Researcher: A phenylalanine on a helix of the target, a YlbF family regulator from Oscillospiraceae, meets both chains of this antibody Fv in a site lined with acidic residues.

The target sequence is: MSDYIDILLTALEDELFPSLGKDYFLSLQQANDALTALSATLTDQQRALLDSYEDASAAAGSAYQDAYARRAFLLAREVYR

The starting design is: VH: QVQLVQSGAEVKKPGASVKVSCKASGYTLTNYYLSWVRQAPGQGLEWMGWIDPRRGTTNYAQKLQGRVTMTTDTSTSTAYMELRSLRSDDTAVYYCARSERNSPFLTSLWGRGTLVTVSS VL: DIQMTQSPSSVSASVGDRVTITCRASQGIRDYLAWYQQKPGKAPKLLIYAAFLLQSGVPSRFSGSGSGTDFTLTISSLQPEDFATYYCQQLYGRSWTFGGGTKVEIK

Computed backbone of the complex, before any changes:
Amino acid sequence: MSDYIDILLTALEDELFPSLGKDYFLSLQQANDALTALSATLTDQQRALLDSYEDASAAAGSAYQDAYARRAFLLAREVYR
Amino acid sequence: QVQLVQSGAEVKKPGASVKVSCKASGYTLTNYYLSWVRQAPGQGLEWMGWIDPRRGTTNYAQKLQGRVTMTTDTSTSTAYMELRSLRSDDTAVYYCARSERNSPFLTSLWGRGTLVTVSS
Amino acid sequence: DIQMTQSPSSVSASVGDRVTITCRASQGIRDYLAWYQQKPGKAPKLLIYAAFLLQSGVPSRFSGSGSGTDFTLTISSLQPEDFATYYCQQLYGRSWTFGGGTKVEIK
């Protein structure tokens, strides 16, 4: 179930993805390649730990992004009352 | 192990519905977009839609609007695609695929596909 | 939905040949394009993302170029394992549409 701000956050993502530039994508590739190279050196146990770290990190990142955007919307509403 | 595990093959009659499942194993379902893609025998890939499990929002291919519903159950880490009012041209292999939230063109994790056959 | 027109629909080639596949978008999509390889009975495999970035583990004989509406996948020296069908996909809009595919076959 989505609340009103979740709808706004989805619309924000639609605007954000098309606005990204090549510097962002090159940085993304660099991170992705480094992660792949690291993973190739690991035991199965270490790889499972890395997967768990990546998963938790992604969850924390998403939560931070949502909180940041939600506060930005609320601040903008307060500023332009 | 990070993988997408899909339900088994289905045989349906025209006019029926089918609901294909896709279980996210080894990762948190709500961290990523999930796409559904189908491929009729001898044909190309057809994008059906995506779901954002975190927000519960969806977007469907225009041609399928009104016949398809994509849902998730976070308690079982499973996504579902339901296609209603089946026709013979809905016969296809149905794939689920995971896309990065901050980089949707990174779609490197795919299920192995579910064959749905619609025959009278 | 943004339409992707992929050409050619098939190509016959020999091992060692240079193969070029194109996609055209019905509107500008910047660099928001991915290329996939698919072998019979298998799920698609990501080759290229962001139009030109090689996915990890994909051989360097694959390259992508283009931006905006016109995109190219190049296989510089075709290998036996490269006989497959190739698809582009745009992910710029809310719909993430595929091109029609290009089958690369043994001459």

Modeller: That residue is target Phe25. Numbering runs sequentially along each chain, and antibody residues are labelled heavy or light. All structures and effects on binding here are computed predictions, not measurements. Each step is compared with the reference, the best design so far.

Researcher: What does light Leu53Met, in CDR-L2, do?

Modeller: It is predicted to be harmful. The leucine rests against target Phe25 and Gln29, and with methionine the complex has no reliable pose. A branched side chain may fit this surface better than a longer, more flexible one.

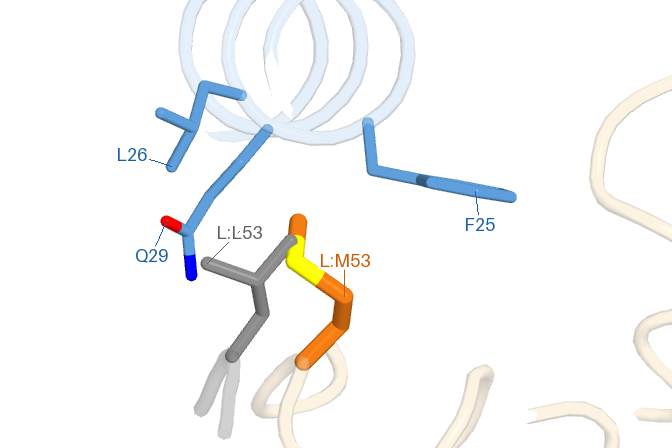
Light Leu53Met is shown near target Phe25, Leu26 and Gln29, with the old side chain gray, the new one orange and target residues blue. Throughout, dashed lines are the polar contacts of just the one model drawn; only those that persist from model to model count as bonds in the text.

Researcher: And light Leu53Gln together with heavy Asn31Glu, in CDR-H1?

Modeller: That pair is predicted to be very harmful. Heavy Asn31 hydrogen-bonds to the side chain and backbone of target Asp55 and lies against Ala58 and Ala59. The variant cannot be placed with confidence. Glutamate might repel Asp55, and glutamine might be a poor partner for Phe25, but their effects cannot be separated.

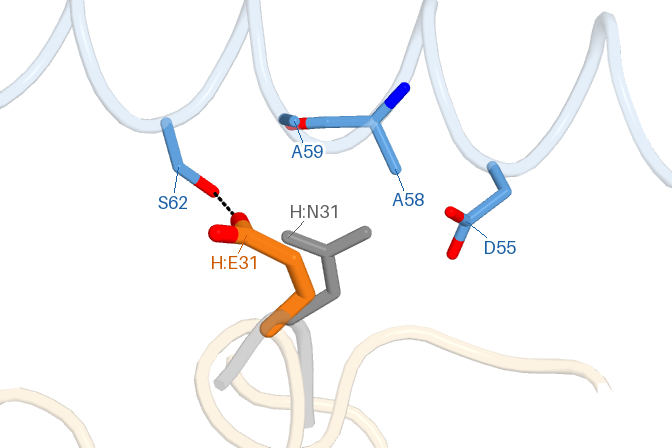
Heavy Asn31Glu is shown with target Asp55, Ala58, Ala59 and Ser62.

Researcher: How does heavy Arg55Ser fare in CDR-H2?

Modeller: The prediction is that it is harmful. Arginine forms salt bridges with target Glu13 and Asp66 and leans on Thr10, whereas serine only grazes Thr10 and Asp14. Heavy Tyr33 also loses its hydrogen bond to Glu13, heavy Arg54 leaves Ser62, and light Arg94 shifts its salt bridge from Asp14 to Glu15. This acidic patch seems to want a long, positive side chain.

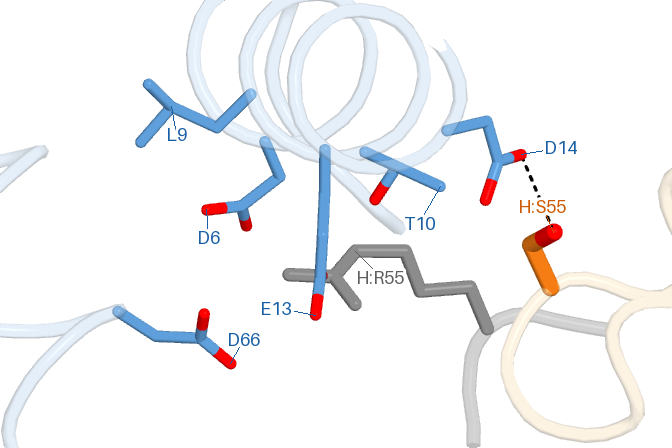
Heavy Arg55Ser is shown with target residues including Thr10, Glu13, Asp14 and Asp66.

Researcher: What about heavy Asn31Ser by itself?

Modeller: It is predicted to be harmful. Serine may be too short to reproduce asparagine's contacts with target Asp55, Ala58 and Ala59, though there is no dependable structure to check that against.

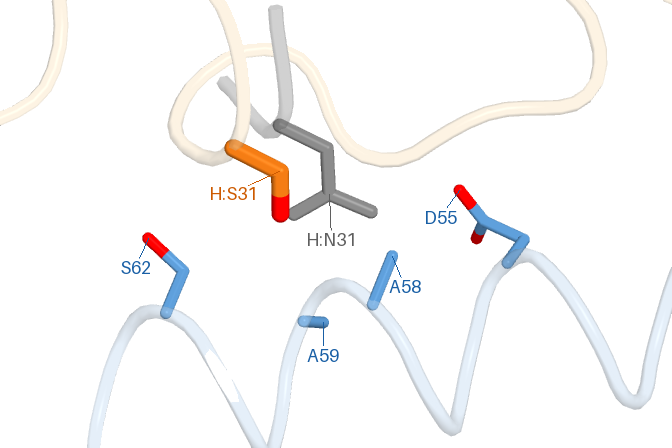
Heavy Asn31Ser appears beside target Asp55, Ala58, Ala59 and Ser62.

Researcher: Suppose heavy Asn31Gln is paired with light Leu53Tyr.

Modeller: Together they are predicted to be harmful, and the new contacts are uncertain. Glutamine's extra length could misplace the amide beside target Asp55, while tyrosine could crowd Phe25 and Gln29. Either or both may be responsible.

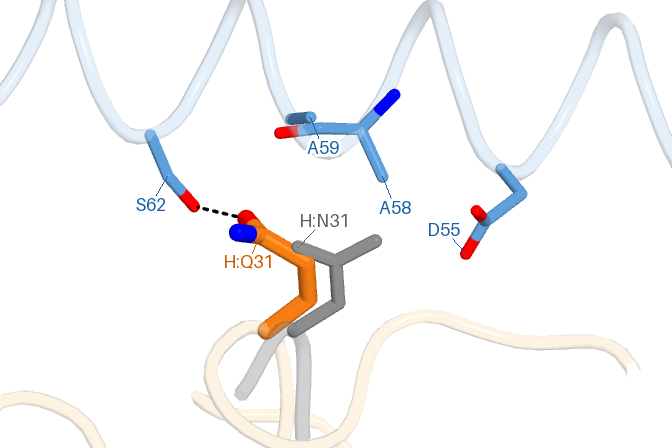
Heavy Asn31Gln is drawn with target Asp55, Ala58, Ala59 and Ser62.

Researcher: What comes of heavy Thr57Pro in CDR-H2 with light Arg94Tyr in CDR-L3?

Modeller: This step is predicted to be very harmful. In the reference, the threonine touches target Thr10 and the arginine forms a salt bridge with Asp14. The variant finds no convincing pose. Tyrosine removes a charge suited to the acidic helix, and proline may distort its loop, but neither can be blamed alone.

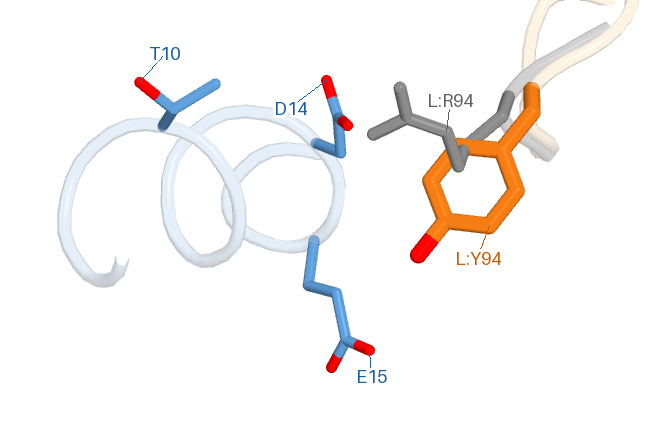
Light Arg94Tyr is shown with target Thr10, Asp14 and Glu15.

Researcher: And heavy Phe105Tyr in CDR-H3 with light Ser56Asp in CDR-L2?

Modeller: The combination is predicted to be harmful. The tyrosine keeps phenylalanine's contact with target Phe25 and also reaches Phe17. The serine hydrogen-bonds to target Asp33 and Thr36; aspartate keeps the Thr36 bond but puts a negative charge beside Asp33. That repulsion is a plausible cause, although the step does not isolate it.

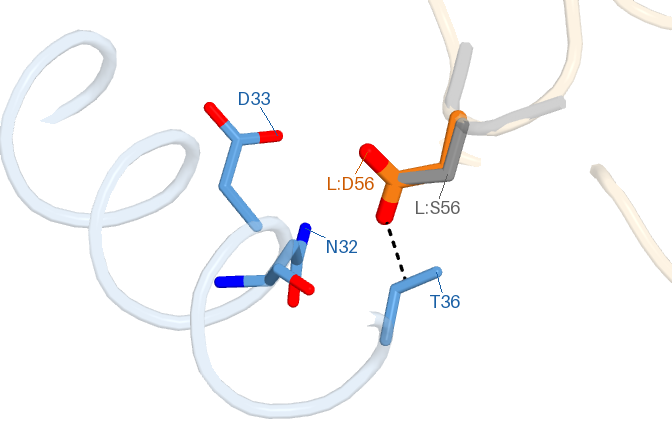
Light Ser56Asp appears with target Asn32, Asp33 and Thr36.

Researcher: What happens with heavy Asn31Trp?

Modeller: Tryptophan is predicted to be harmful, so the starting design remains the reference. No trustworthy pose emerges. The large ring may fit poorly where asparagine sits against target Asp55, Ala58 and Ala59.

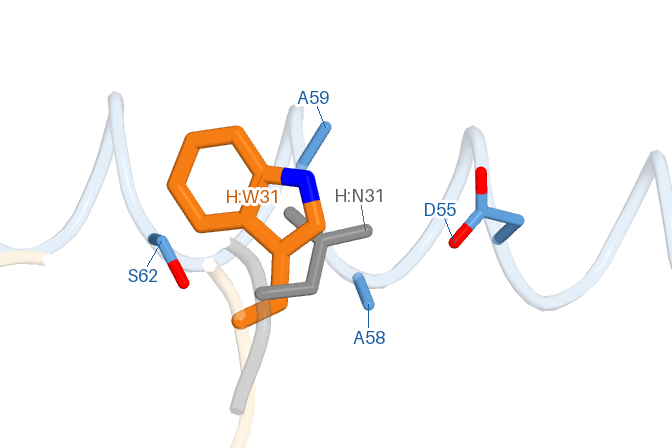
Heavy Asn31Trp is shown beside target Asp55, Ala58, Ala59 and Ser62.

Researcher: How about heavy Glu100Gln, in CDR-H3?

Modeller: That swap is predicted to be helpful, and it joins the reference. Neither residue makes a lasting contact with the target, so contacts do not explain the gain. Removing a negative charge might ease longer-range repulsion from this acidic surface.

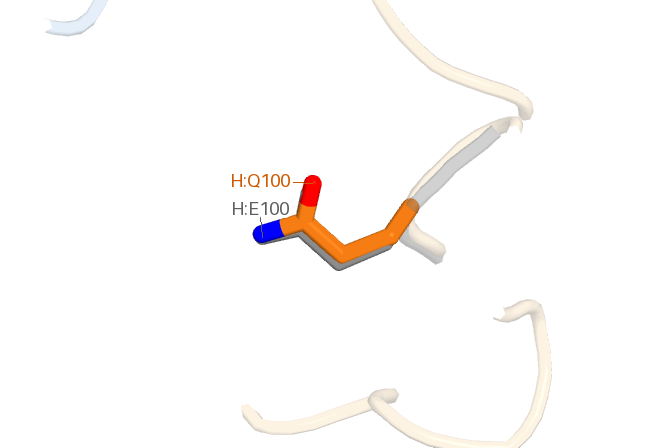
Heavy Glu100Gln is shown with no target residue close enough to be drawn.

Researcher: On that background, what does light Ala50Tyr do in CDR-L2?

Modeller: It is predicted to be helpful and is carried forward too. Alanine touches only target Phe25. Tyrosine keeps that contact, lies along Lys22 and hydrogen-bonds to its backbone. Light Asp31 loses a salt bridge with Lys22, but the broader contact and new bond appear to outweigh that.

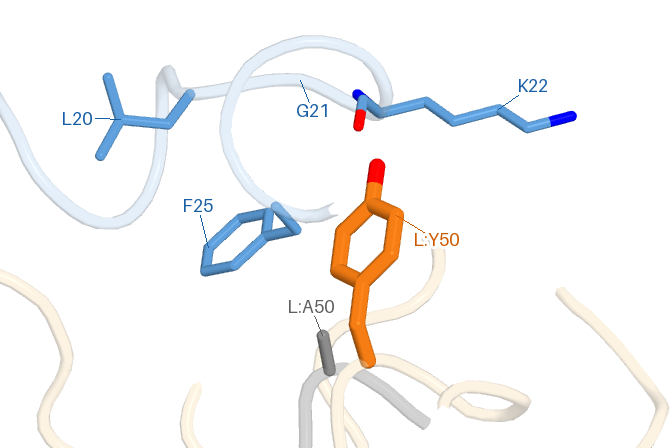
Light Ala50Tyr is drawn with target Leu20, Gly21, Lys22 and Phe25.

Researcher: And light Tyr32Leu, in CDR-L1?

Modeller: It is predicted to be harmless, with about the same result, so the reference keeps tyrosine. Leucine gives up hydrogen bonds to the backbone of target Phe17 and Leu20 but still nestles against Phe17, Pro18 and Phe25. Hydrophobic contact may therefore be the main contribution of this position.

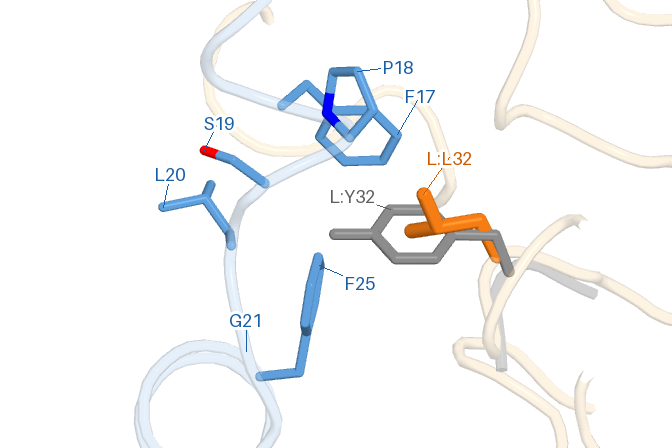
Light Tyr32Leu is shown with target residues including Phe17, Pro18, Leu20 and Phe25.

Researcher: What about heavy Asn102Gly, in CDR-H3, with light Tyr50Lys?

Modeller: Those swaps are predicted to be very harmful together, and they leave the pose unresolved. Heavy Asn102 bonds to target Tyr24 through its backbone, which glycine could also do, though it may loosen the loop. Lysine replaces the ring lying against target Lys22 and Phe25 and could repel Lys22. The share of each is unknown.

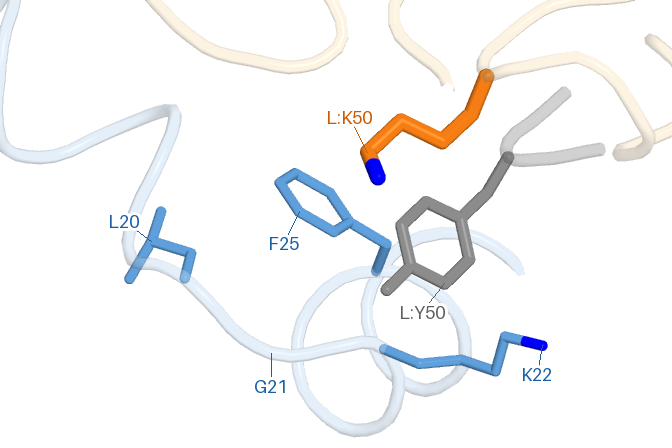
Light Tyr50Lys appears with target Leu20, Gly21, Lys22 and Phe25.

Researcher: How does heavy Asn31Leu do alongside heavy Asp52Asn, in CDR-H2?

Modeller: The pair is predicted to be helpful, and both enter the reference. Leucine stays against target Ala58 and Ala59 but loses the hydrogen bonds to Asp55. Heavy Asp52 sits near the like charge of target Glu13, whereas neutral asparagine hydrogen-bonds to Glu13 and Asp14.

The surroundings shift as well. Heavy Tyr33 gains a hydrogen bond to Asp14 and contact with Phe17, and heavy Trp50 meets Asp14. Heavy Arg101 loses its salt bridge with Glu13, heavy Phe105 leaves Phe17, and heavy Leu106 leaves Leu28. Turning repulsion into hydrogen bonding is an attractive explanation, but neither swap appears alone, so the leucine could be a benefit or a cost.

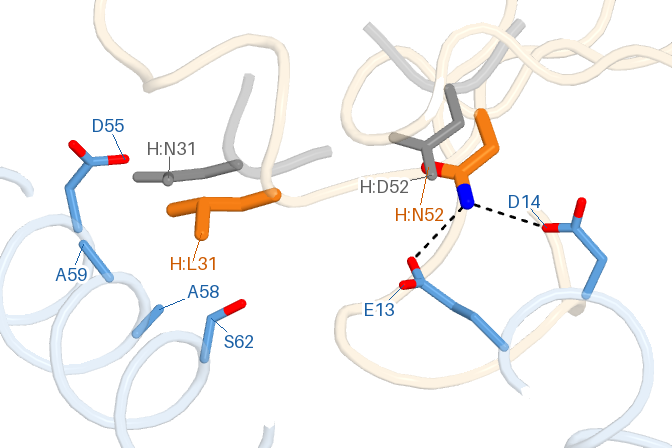
Heavy Asn31Leu and heavy Asp52Asn are shown with target Glu13, Asp14, Asp55, Ala58, Ala59 and Ser62.

Researcher: What follows from heavy Asn59Arg, in CDR-H2, with heavy Asn102Phe?

Modeller: This step is predicted to be harmful. Phenylalanine preserves the backbone bond to target Tyr24, and arginine forms a salt bridge with Asp14 where asparagine has no stable contact. However, heavy Tyr33 and heavy Asn52 lose their hydrogen bonds to Asp14, and heavy Trp50 loses touch with it. New contacts from heavy Leu31 to Asp55, heavy Tyr33 to Glu13 and heavy Arg54 to Ser62 apparently do not compensate.

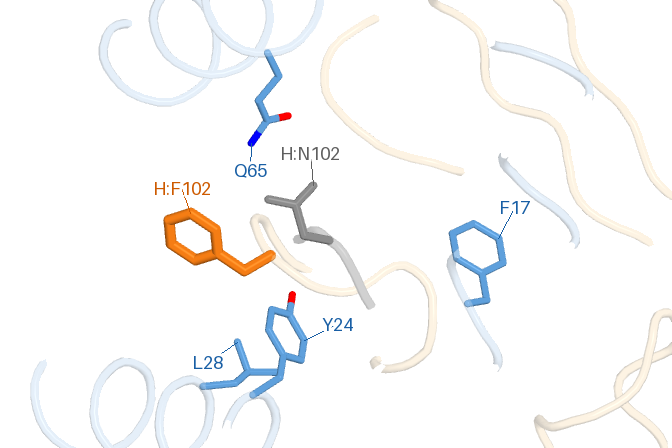
Heavy Asn102Phe is drawn with target Phe17, Tyr24, Leu28 and Gln65.

Researcher: And heavy Asn59Arg alone?

Modeller: By itself it is also predicted to be harmful. The same salt bridge forms and the same contacts with target Asp14 disappear, while heavy Leu31 reaches Asp55, heavy Tyr33 bonds to Glu13 and heavy Thr57 touches Thr10. The arginine is thus enough to cause a loss, probably by displacing partners that already suit Asp14. A new salt bridge can cost more than it brings.

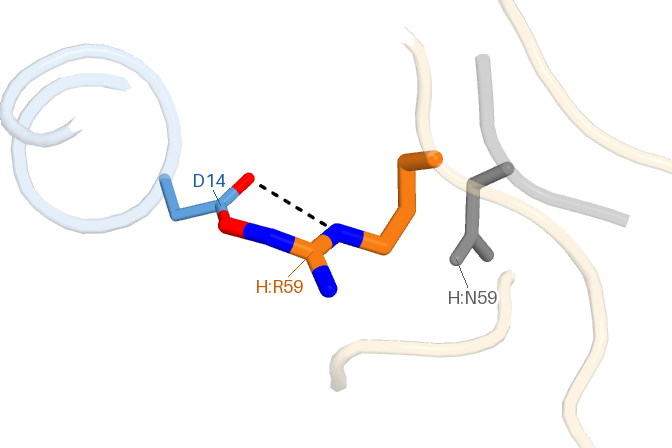
Heavy Asn59Arg is shown with target Asp14.

Researcher: What about heavy Arg101Trp, in CDR-H3, with light Leu53Trp?

Modeller: The two are predicted to be harmful together. In the current reference, the arginine touches target Ala58 and bonds to its backbone; tryptophan lies against Leu16 and Gln65 instead. Light Trp53 keeps target Gln29 but trades Phe25 for Leu26. Light Ser56 gains a hydrogen bond to Thr36, while light Phe52 leaves Lys22 and light Leu54 loses its backbone bond to Gln29. The added bulk may unsettle CDR-L2, though either swap could account for the result.

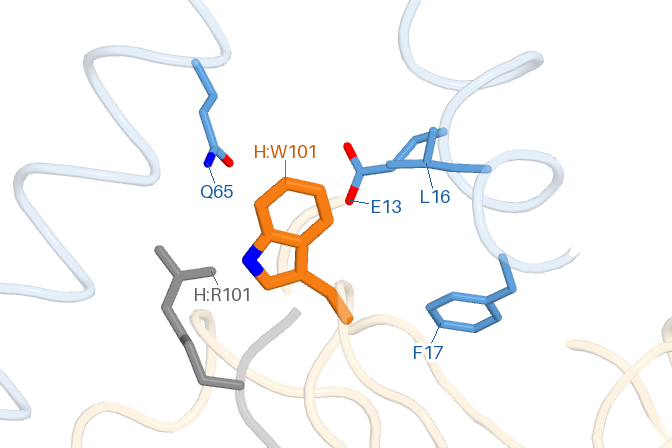
Heavy Arg101Trp is shown with target Glu13, Leu16, Phe17 and Gln65, the old binder laid onto the new pose.

Researcher: Which design is best overall?

Modeller: The one carrying heavy Asn31Leu, heavy Asp52Asn, heavy Glu100Gln and light Ala50Tyr. It is predicted to be far better than the start, with moderate confidence in its modelled interface.

Its sequence is: VH: QVQLVQSGAEVKKPGASVKVSCKASGYTLTLYYLSWVRQAPGQGLEWMGWINPRRGTTNYAQKLQGRVTMTTDTSTSTAYMELRSLRSDDTAVYYCARSQRNSPFLTSLWGRGTLVTVSS VL: DIQMTQSPSSVSASVGDRVTITCRASQGIRDYLAWYQQKPGKAPKLLIYYAFLLQSGVPSRFSGSGSGTDFTLTISSLQPEDFATYYCQQLYGRSWTFGGGTKVEIK

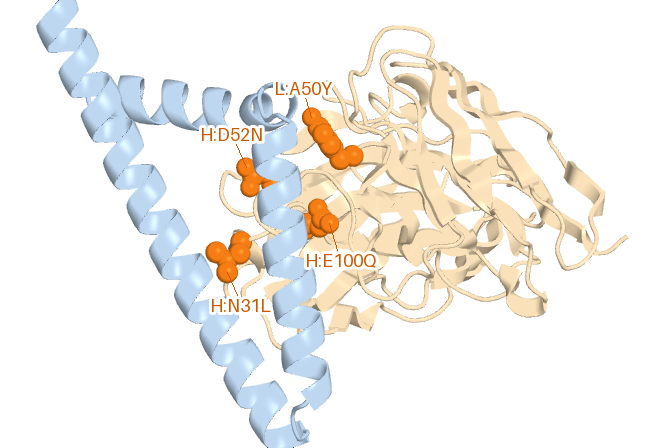
The whole final complex is shown with the target pale blue, the binder pale orange and the side chains that differ from the start as orange spheres.

Researcher: So what does this target want from a binder?

Modeller: At target Glu13, Asp14 and Asp66, the predictions favor positive or neutral hydrogen-bonding partners: a long arginine at heavy 55, with heavy Asn52 and heavy Tyr33 around Asp14. They also prefer glutamine to glutamate at heavy 100, despite its lack of steady contact.

Around target Phe17, Pro18 and Phe25, they favor hydrophobic side chains that fit: leucine at light 53, tyrosine or leucine at light 32, and tyrosine at light 50, which also bonds to the backbone of Lys22. Heavy Pro104 and heavy Phe105 help cover this patch. At heavy 31, asparagine does better than serine or tryptophan, and leucine is supported only together with heavy Asn52.

The predictions argue against shortening heavy Arg55 to serine or crowding Asp14 with an arginine at heavy 59. Less firmly, since those swaps come in pairs, they discourage acidic residues facing target Asp33 or Asp55, lysine facing Lys22, large rings at light 53, and removing the charge at light 94.